# Fitting an antibody to a mixed-charge site

This site on a small CPxCG-related zinc finger protein from Halobacteria sets acidic side chains and arginines among nonpolar leucines, alanines and prolines. A binder must cover the nonpolar surface while compensating each charge it strips of water.

Target sequence: MNCPHCQTPLLRFPVADEWRPHLPEDSPGAAICPTCLTLEPDPDPPSTTPDFGEIGEPFPEGEAAVPMAVAIGLLDSLALNRAEISELFAAVEEAGTDPLLVLDRLATTGGVDSRVDLQGRRQQLEQLLE

Starting antibody Fv: VH: EVQLVESGGGLVQPGKSLKLSCEASGFTVNGYHMHWVRQAPGRGLESVAYIRKGSDEIKYADAVKGRFTVSRDNAKNLLFLQMNILKSEDTAMYYCAREYKYLDYWGQGTMVTVSS VL: DIQMTQSPSSLPASLGDRVTINCQASQDSLADINWYQQKPGKAPKLLIYYYSYLEDGVPSRFSGSGSGRDSSFTISSLESEDIGSYYCQQNDEGLATFGPGTKLEIK

Computed backbone of the complex, before any changes:
């Protein structure tokens, strides 16, 4: 499965039941482009966790990884996904990671060429979460 | 392949009802945000209705509130627009559109003409 | 109610011209401004999302800019296939709100 925008291999991962309603068609998995951070639903995901470090060093490991990846993908529309992103960020925080700090660090990393303005979204989210 | 096909348009008298259908293929209609958007002849695009994926949040344009109803038939993968108490200003091409990140797929439209 | 304005409403231009269309939302929101092209007899097609990002397959002569309530859409060198109407759009709380459109004509 390749990114529809970059044509690079996507990082495919399973999504826990509680997060599936945030995806089109309650998809059992998703796939994120390590270059542009585009998220696609994956109806037949692998059972194994990918190396999310391919996105970049700031990206979290462990329990924070999947909810952070889904939240980043949903930044395509903050207006439509604000409740979903807030819920996912709460899960990232509960897992011990600061999701806004992750966005800051990804926005300043040279290896990510996001199709979403990470700095602009970071600013909007800071105001929304205050 | 993703496709949307509207049907059910036609000529109807003021005060009457009409039900539009949108048949989706290549995706499930309940799994995406769905829109009805209309365009009067020679005019711009006007939103009519929105239904959030999972169907528990629906929005209507003020001009159609109380007269139009959106619904789905998940078994047949159809989106509907029930239009009651039709007025001449409802005359338009009616499009259904899917939204994942933006309105990425549109049907060809079905024409509704409300005239006495 | 958020309303969108566009200027100009009609834009006659010659092949090769640089053309610019402006859009403004009536109030602040979390919504982004996107740009759609509608060729005669066709459904609208997304060209630009989030003020300045080109959709895949859209020629590089199209561009956008802006932030908040304001966006500008530019064609750097007009081609005959660019005839049609152009709409800015945003949605907050679900409904798509379209600008009134700009009709682009050759001449």
């Amino acid at each position: 499965m390749n990114c529809p925008h970059c044509q690079t291999p996507l990082l495919r991962f399973p999504v826990a039941d509680e997060w599936r309603p945030h995806l089109p068609e309650d998809s059992p998995g998703a796939a994120i482009c390590p270059t542009c951070l585009t998220l696609e639903p994956d109806p037949d995901p692998p059972s194994t966790t990918p190396d999310f470090g391919e996105i970049g060093e700031p990206f979290p490991e462990g329990e924070a990884a999947v909810p952070m990846a889904v939240a980043i993908g949903l930044l395509d529309s903050l207006a439509l996904n604000r409740a979903e992103i807030s819920e996912l960020f709460a899960a990232v925080e509960e897992a011990g990671t600061d999701p806004l700090l992750v966005l800051d660090r990804l926005a300043t990393t040279g290896g990510v060429d996001s199709r979403v303005d990470l700095q602009g979204r970071r600013q909007q989210l800071e105001q929304l979460l205050e | 392949e993703v496709q949307l096909v509207e049907s059910g348009g036609g000529l109807v008298q003021p005060g009457k009802s009409l039900k539009l259908s949108c048949e989706a293929s290549g995706f499930t209609v309940n799994g995406y945000h769905m829109h009805w958007v209309r365009q009067a002849p020679g005019r711009g695009l006007e939103s009519v209705a929105y239904i959030r994926k999972g169907s528990d949040e629906i929005k209507y344009a003020d001009a159609v509130k109380g007269r139009f109803t959106v619904s789905r038939d998940n078994a047949k993968n159809l989106l509907f627009l029930q239009m009651n108490i039709l007025k001449s200003e409802d005359t338009a091409m009616y499009y259904c559109a899917r939204e994942y990140k933006y309105l990425d797929y549109w049907g060809q439209g079905t024409m509704v003409t409300v005239s006495s | 109610d958020i309303q969108m304005t566009q200027s100009p409403s009609s834009l006659p231009a010659s092949l090769g011209d640089r053309v610019t269309i402006n859009c403004q939302a009536s109030q602040d929101s979390l919504a982004d401004i996107n740009w759609y092209q509608q060729k005669p007899g066709k459904a609208p097609k997304l060209l630009i999302y989030y003020y300045s990002y080109l959709e895949d397959g859209v020629p590089s002569r199209f561009s956008g800019s802006g932030s908040g309530r304001d966006s500008s859409f530019t064609i750097s060198s007009l081609e005959s296939e660019d005839i049609g109407s152009y709409y800015c759009q945003q949605n907050d709380e679900g409904l798509a709100t379209f600008g009134p459109g700009t009709k682009l004509e050759i001449k």

HC and LC denote the antibody's heavy and light chains, each numbered sequentially. Every structure and effect on binding described here comes from computation, not experiment.

## The LC rim and the HC loops

Problem: LC Asp56 hydrogen-bonds to target His5 and forms a salt bridge with Arg115, while LC Gly94 grazes Leu80. What do D56Y and G94F do?

Solution: Predicted affinity holds level, so the starting design remains the running best. Tyr56 finds no stable contact, and Phe94 packs against Leu80. Either both mutations matter little, or the new packing offsets the lost polar contacts.

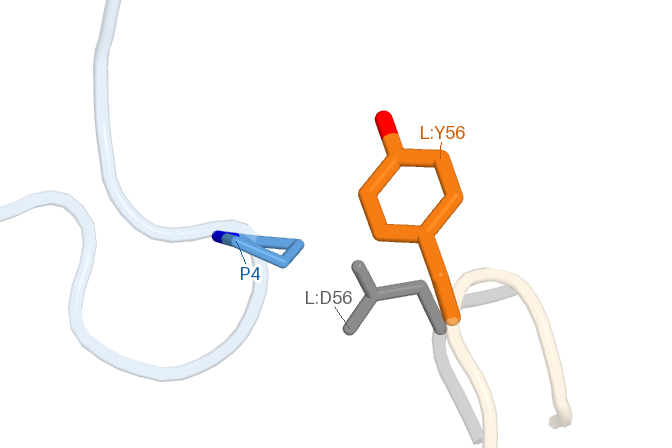
LC D56Y and target Pro4, with the old binder laid onto the new pose; close-ups show old side chains gray, new ones orange and target residues blue. Each close-up shows one of several predicted models, with close polar atoms joined by dashes; some don't hold up in repeat predictions, and the text doesn't count them.

Problem: HC Gly31 shares a backbone hydrogen bond with target Glu25. HC Arg52 bonds to the Leu80 backbone and pairs with Glu84. What if G31Y and R52Y put rings at both positions?

Solution: Predicted affinity decreases sharply, and the pair is dropped. Tyr31 packs on Glu25 without the backbone bond, and Tyr52 only brushes Glu84. A neutral ring probably cannot replace the charge pair, though crowding at position 31 may also contribute.

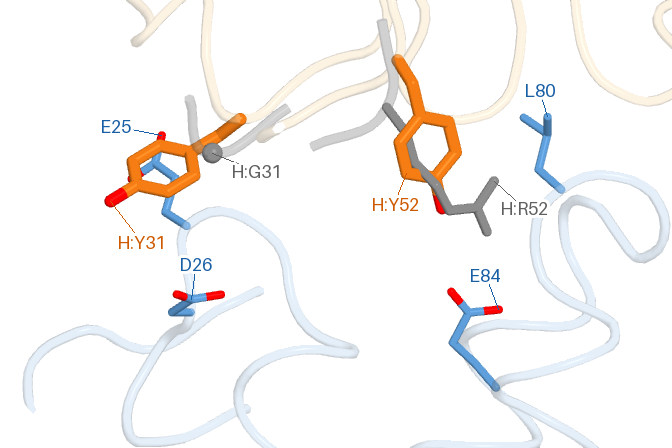
HC G31Y and R52Y with target Glu25, Asp26, Leu80 and Glu84.

Problem: Besides HC Arg52 at target Glu84, HC Lys101 forms salt bridges with Glu40 and Asp76. How do the shorter, neutral side chains of R52N and K101S fare?

Solution: This is a much poorer predicted binder and is discarded. Asn52 has no lasting contact, and Ser101 merely rests against Asp76. HC Lys53 picks up Glu84 but loses its bond to Pro21. Removing two positive charges that face acids is the likely cost, in unknown shares.

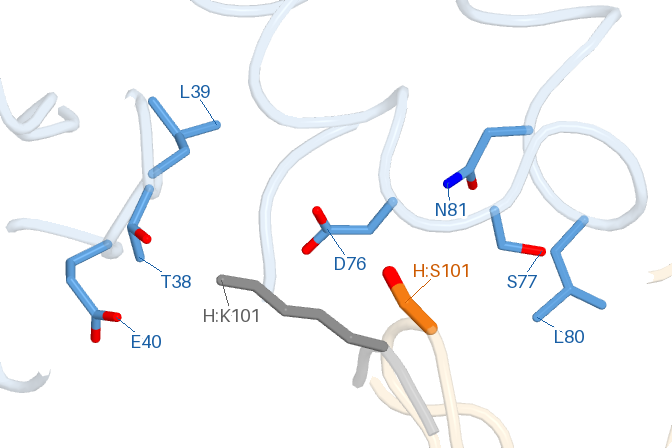
HC K101S with target Leu39, Glu40, Asp76 and Ser77.

Problem: HC Lys53 hydrogen-bonds to the backbone of target Pro21 and Leu23, near the bond between HC Gly31 and Glu25. What follows from G31V and K53M?

Solution: Predicted affinity decreases steeply, leaving the running best unchanged. The variant cannot be placed on the target with confidence, so its contacts are unknown. Methionine lacks lysine's hydrogen-bond donor, and valine restricts the backbone more than glycine; either might unsettle the fit.

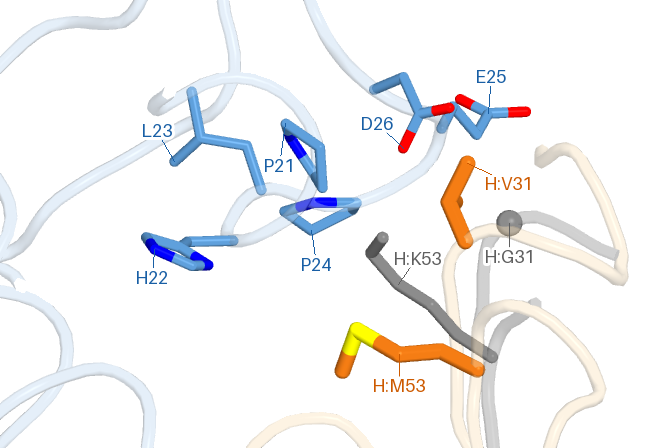
HC K53M and G31V, laid onto the earlier design's pose beside target Pro21 through Asp26.

## Around target Arg115

Problem: LC Tyr49, a framework residue, packs on target Arg115 and hydrogen-bonds to its side chain and backbone. What does the single mutation Y49D do?

Solution: Predicted affinity increases, and this becomes the running best. Asp49 forms a salt bridge with Arg115, while LC Tyr50 shifts from Asp117 onto Arg115 and Val116. The gain belongs to this mutation, probably through charge pairing, the neighboring ring's repacking, or both.

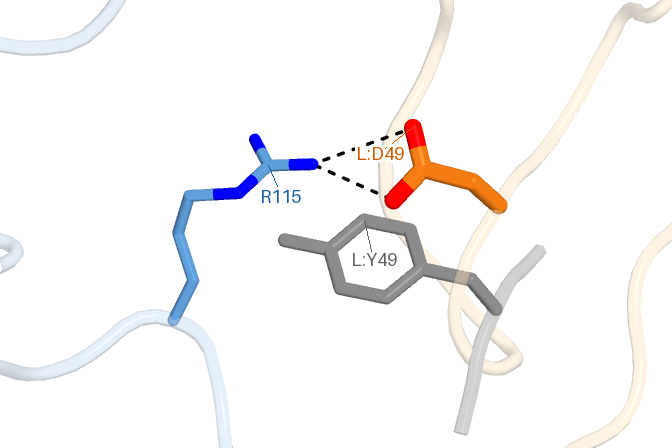
LC Y49D with target Arg115.

Problem: HC Tyr102 lies at the edge of target Arg115, and LC Ala31 lightly touches Ala79. What comes of Y102R and A31L?

Solution: The result is a far poorer predicted binder and is not kept. Arg102 hydrogen-bonds to Ser77 and the Asp76 backbone, while Leu31 skims Arg121 and Gln124. However, LC Asp92 loses its salt bridge with Arg82, and LC Glu93 leaves Leu80. The new bonds may not repay this disturbance of CDR-L3.

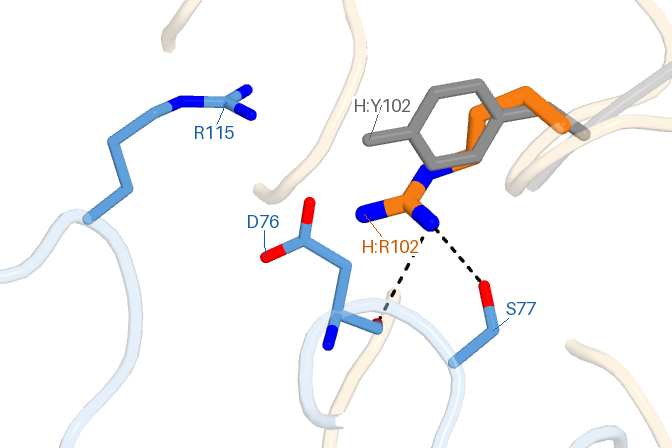
HC Y102R with target Asp76, Ser77 and Arg115.

Problem: HC Tyr32 packs on target Pro24 and Glu25, and LC Tyr53 packs on Arg115 and bonds to its backbone. What is the effect of HC Y32F with LC Y53R?

Solution: Predicted affinity increases, so both mutations join Y49D in the running best. Phe32 keeps the same packing, suggesting the hydroxyl is dispensable. Arg53 pairs with Asp76 but lies against the like-charged Arg115, which loses its bridge to LC Asp49. Neither mutation can be credited alone.

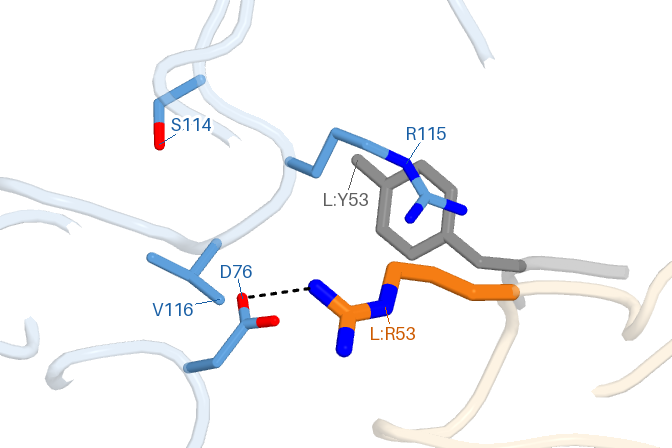
LC Y53R with target Asp76, Ser114, Arg115 and Val116.

Problem: LC Arg53 now touches both target Asp76 and Arg115. What happens when R53A trims it to a methyl group?

Solution: Predicted affinity is essentially unchanged, and Arg53 stays. Ala53 scarcely reaches Arg115, but LC Asp49 regains its salt bridge and LC Leu54 makes a backbone hydrogen bond to Arg115. These contacts, with relief from repulsion, plausibly balance the lost Asp76 pairing.

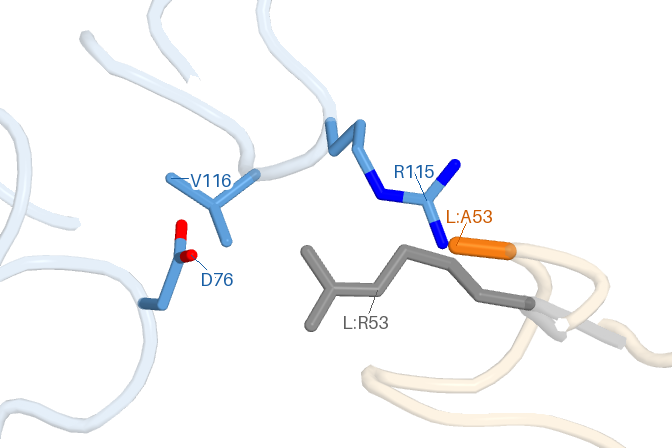
LC R53A with target Asp76, Arg115 and Val116.

## CDR-H1 and the CDR3 loops

Problem: HC Phe32 covers target Pro24 and Glu25, while LC Glu93 packs on Leu80 near the like-charged Glu84. What if F32L and E93L make both leucine?

Solution: Predicted binding stays about the same, and neither mutation is adopted. Leu32 holds Pro24 but releases Glu25; Leu93 keeps the Leu80 contact without the repulsion. A small loss may cancel a small gain.

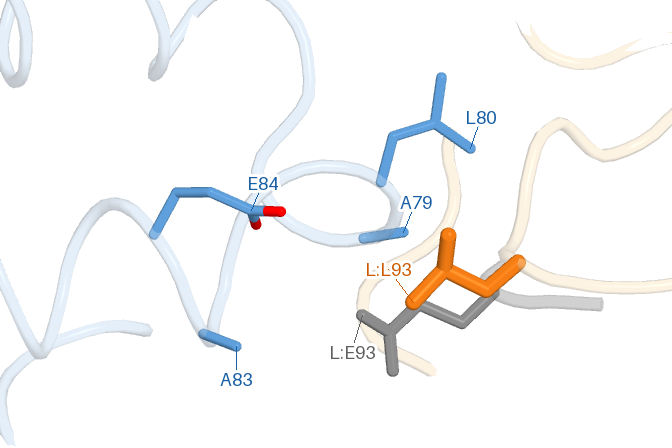
LC E93L with target Ala79, Leu80, Ala83 and Glu84.

Problem: HC Tyr100 packs on target Pro24, and LC Asp92 touches Ala79 and pairs with Arg82. How does the design respond to Y100P and D92E?

Solution: Predicted affinity barely moves, so the running best stands. Pro100 only grazes Leu80, and HC Gly31 loses its bond to Glu25, but Glu92 preserves the Arg82 salt bridge. Either acid seems to serve at position 92, and neither the ring nor that backbone bond appears indispensable.

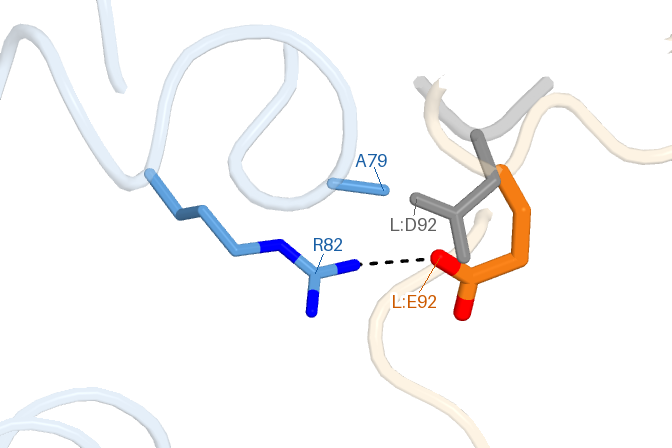
LC D92E with target Ala79 and Arg82.

Problem: HC Phe27 brushes target Glu25, which HC Thr28 hydrogen-bonds through both backbone and side chain. What do F27D and T28S change?

Solution: Predicted affinity decreases, and the pair is set aside. Asp27 puts negative charge beside Glu25, Ser28 packs without the hydrogen bonds, and HC Gly31 and Phe32 also lose hold of Glu25. Repulsion is a plausible cause, as is removing a ring that may support the loop.

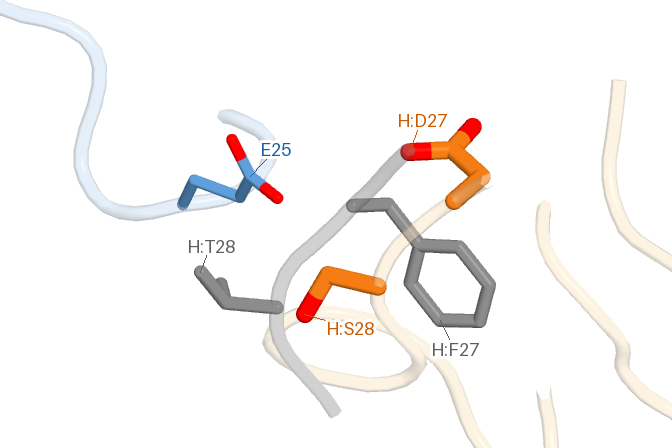
HC T28S and F27D with target Glu25.

Problem: With HC Thr28 bonded to target Glu25 and LC Asn91 just touching Ala79, what do T28N and N91I bring?

Solution: This variant is a poorer predicted binder and is not carried forward. Asn28 retains the hydrogen bonds to Glu25, and Ile91 adds packing on Leu80. These contacts do not explain the decline, and either mutation could be responsible.

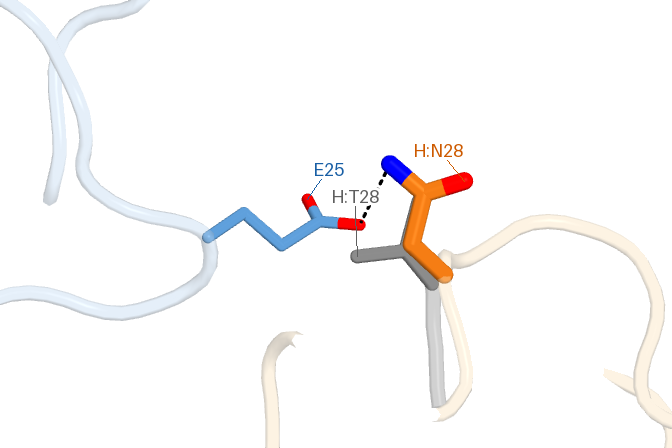
HC T28N with target Glu25.

## The LC loops

Problem: LC Ser29 sits at the fringe of target Gln124, and LC Arg53 spans Asp76 and Arg115. What is the effect of S29L with R53T?

Solution: Predicted affinity decreases greatly, and both mutations are dropped. Leu29 hardly meets Ala79, while Thr53 packs on His5 and hydrogen-bonds to Arg115. LC Leu30 leaves Ala79, and LC Asp92 again loses Arg82. Since alanine is tolerated at position 53, that disruption seems a likelier cause than losing arginine.

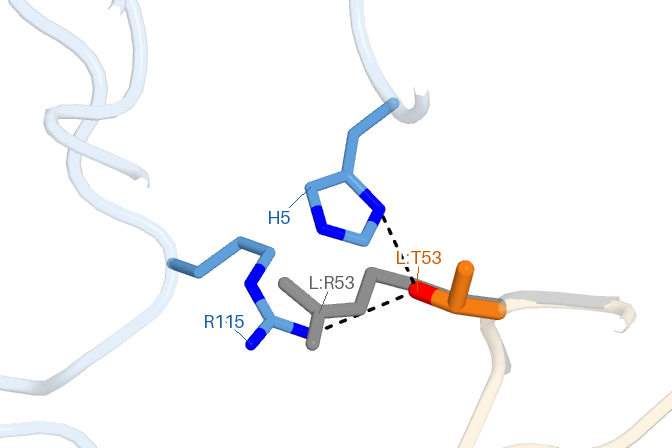
LC R53T with target His5 and Arg115, the old binder laid onto the new pose.

Problem: Again starting from LC Arg53 at target Asp76 and Arg115, and LC Asn91 beside Ala79, what do R53F and N91S do?

Solution: No clear change in predicted affinity results, and the running best is retained. Phe53 packs on Arg115, Ser91 packs on Leu80, and the LC Asp49 salt bridge returns. As with alanine, one charge pair apparently substitutes for another.

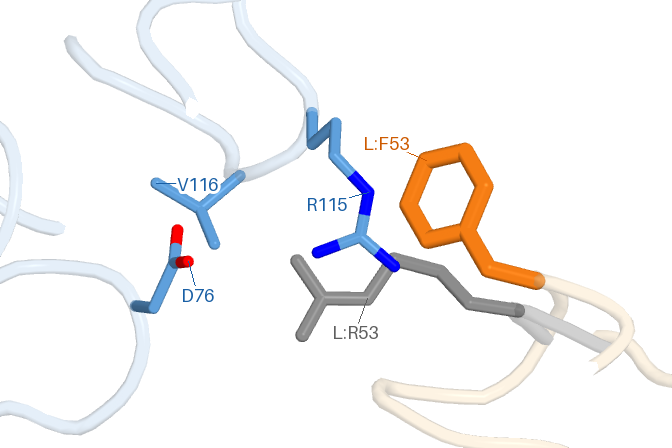
LC R53F with target Asp76, Arg115 and Val116.

## What the target asks of a binder

The best design overall carries HC Y32F, LC Y49D and LC Y53R. It is a better predicted binder than the start, with a confidently modelled interface.

Final design: VH: EVQLVESGGGLVQPGKSLKLSCEASGFTVNGFHMHWVRQAPGRGLESVAYIRKGSDEIKYADAVKGRFTVSRDNAKNLLFLQMNILKSEDTAMYYCAREYKYLDYWGQGTMVTVSS VL: DIQMTQSPSSLPASLGDRVTINCQASQDSLADINWYQQKPGKAPKLLIDYYSRLEDGVPSRFSGSGSGRDSSFTISSLESEDIGSYYCQQNDEGLATFGPGTKLEIK

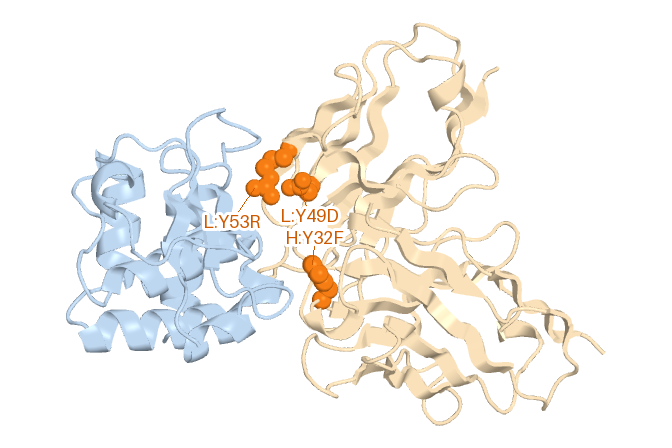
The whole final complex, with the target pale blue, the binder pale orange and side chains that differ from the start as orange spheres.

The predictions favor matching the target's charges: HC Arg52 opposite Glu84, HC Lys101 opposite Asp76, and an acid at LC 92 opposite Arg82. LC Asp32 also pairs with Arg121, though it goes untested. Aspartate is preferred to tyrosine at LC 49, even though its Arg115 bridge is absent from the final model. LC 53 accepts arginine, alanine or phenylalanine.

Along the target's Pro21 to Glu25 stretch, the predictions favor keeping HC Thr28, Gly31 and Lys53 for hydrogen bonding, with a nonpolar side chain at HC 32 over Pro24. LC Leu30 supplies further packing on Ala79, Gln124 and Leu128.

Changes to avoid are neutralizing the HC's basic contacts, placing an acid beside Glu25, enlarging HC Gly31, and adding bulk at LC 29 or 31, which coincides with losing the Arg82 bridge. Each of these warnings rests on paired mutations, so individual blame remains an inference.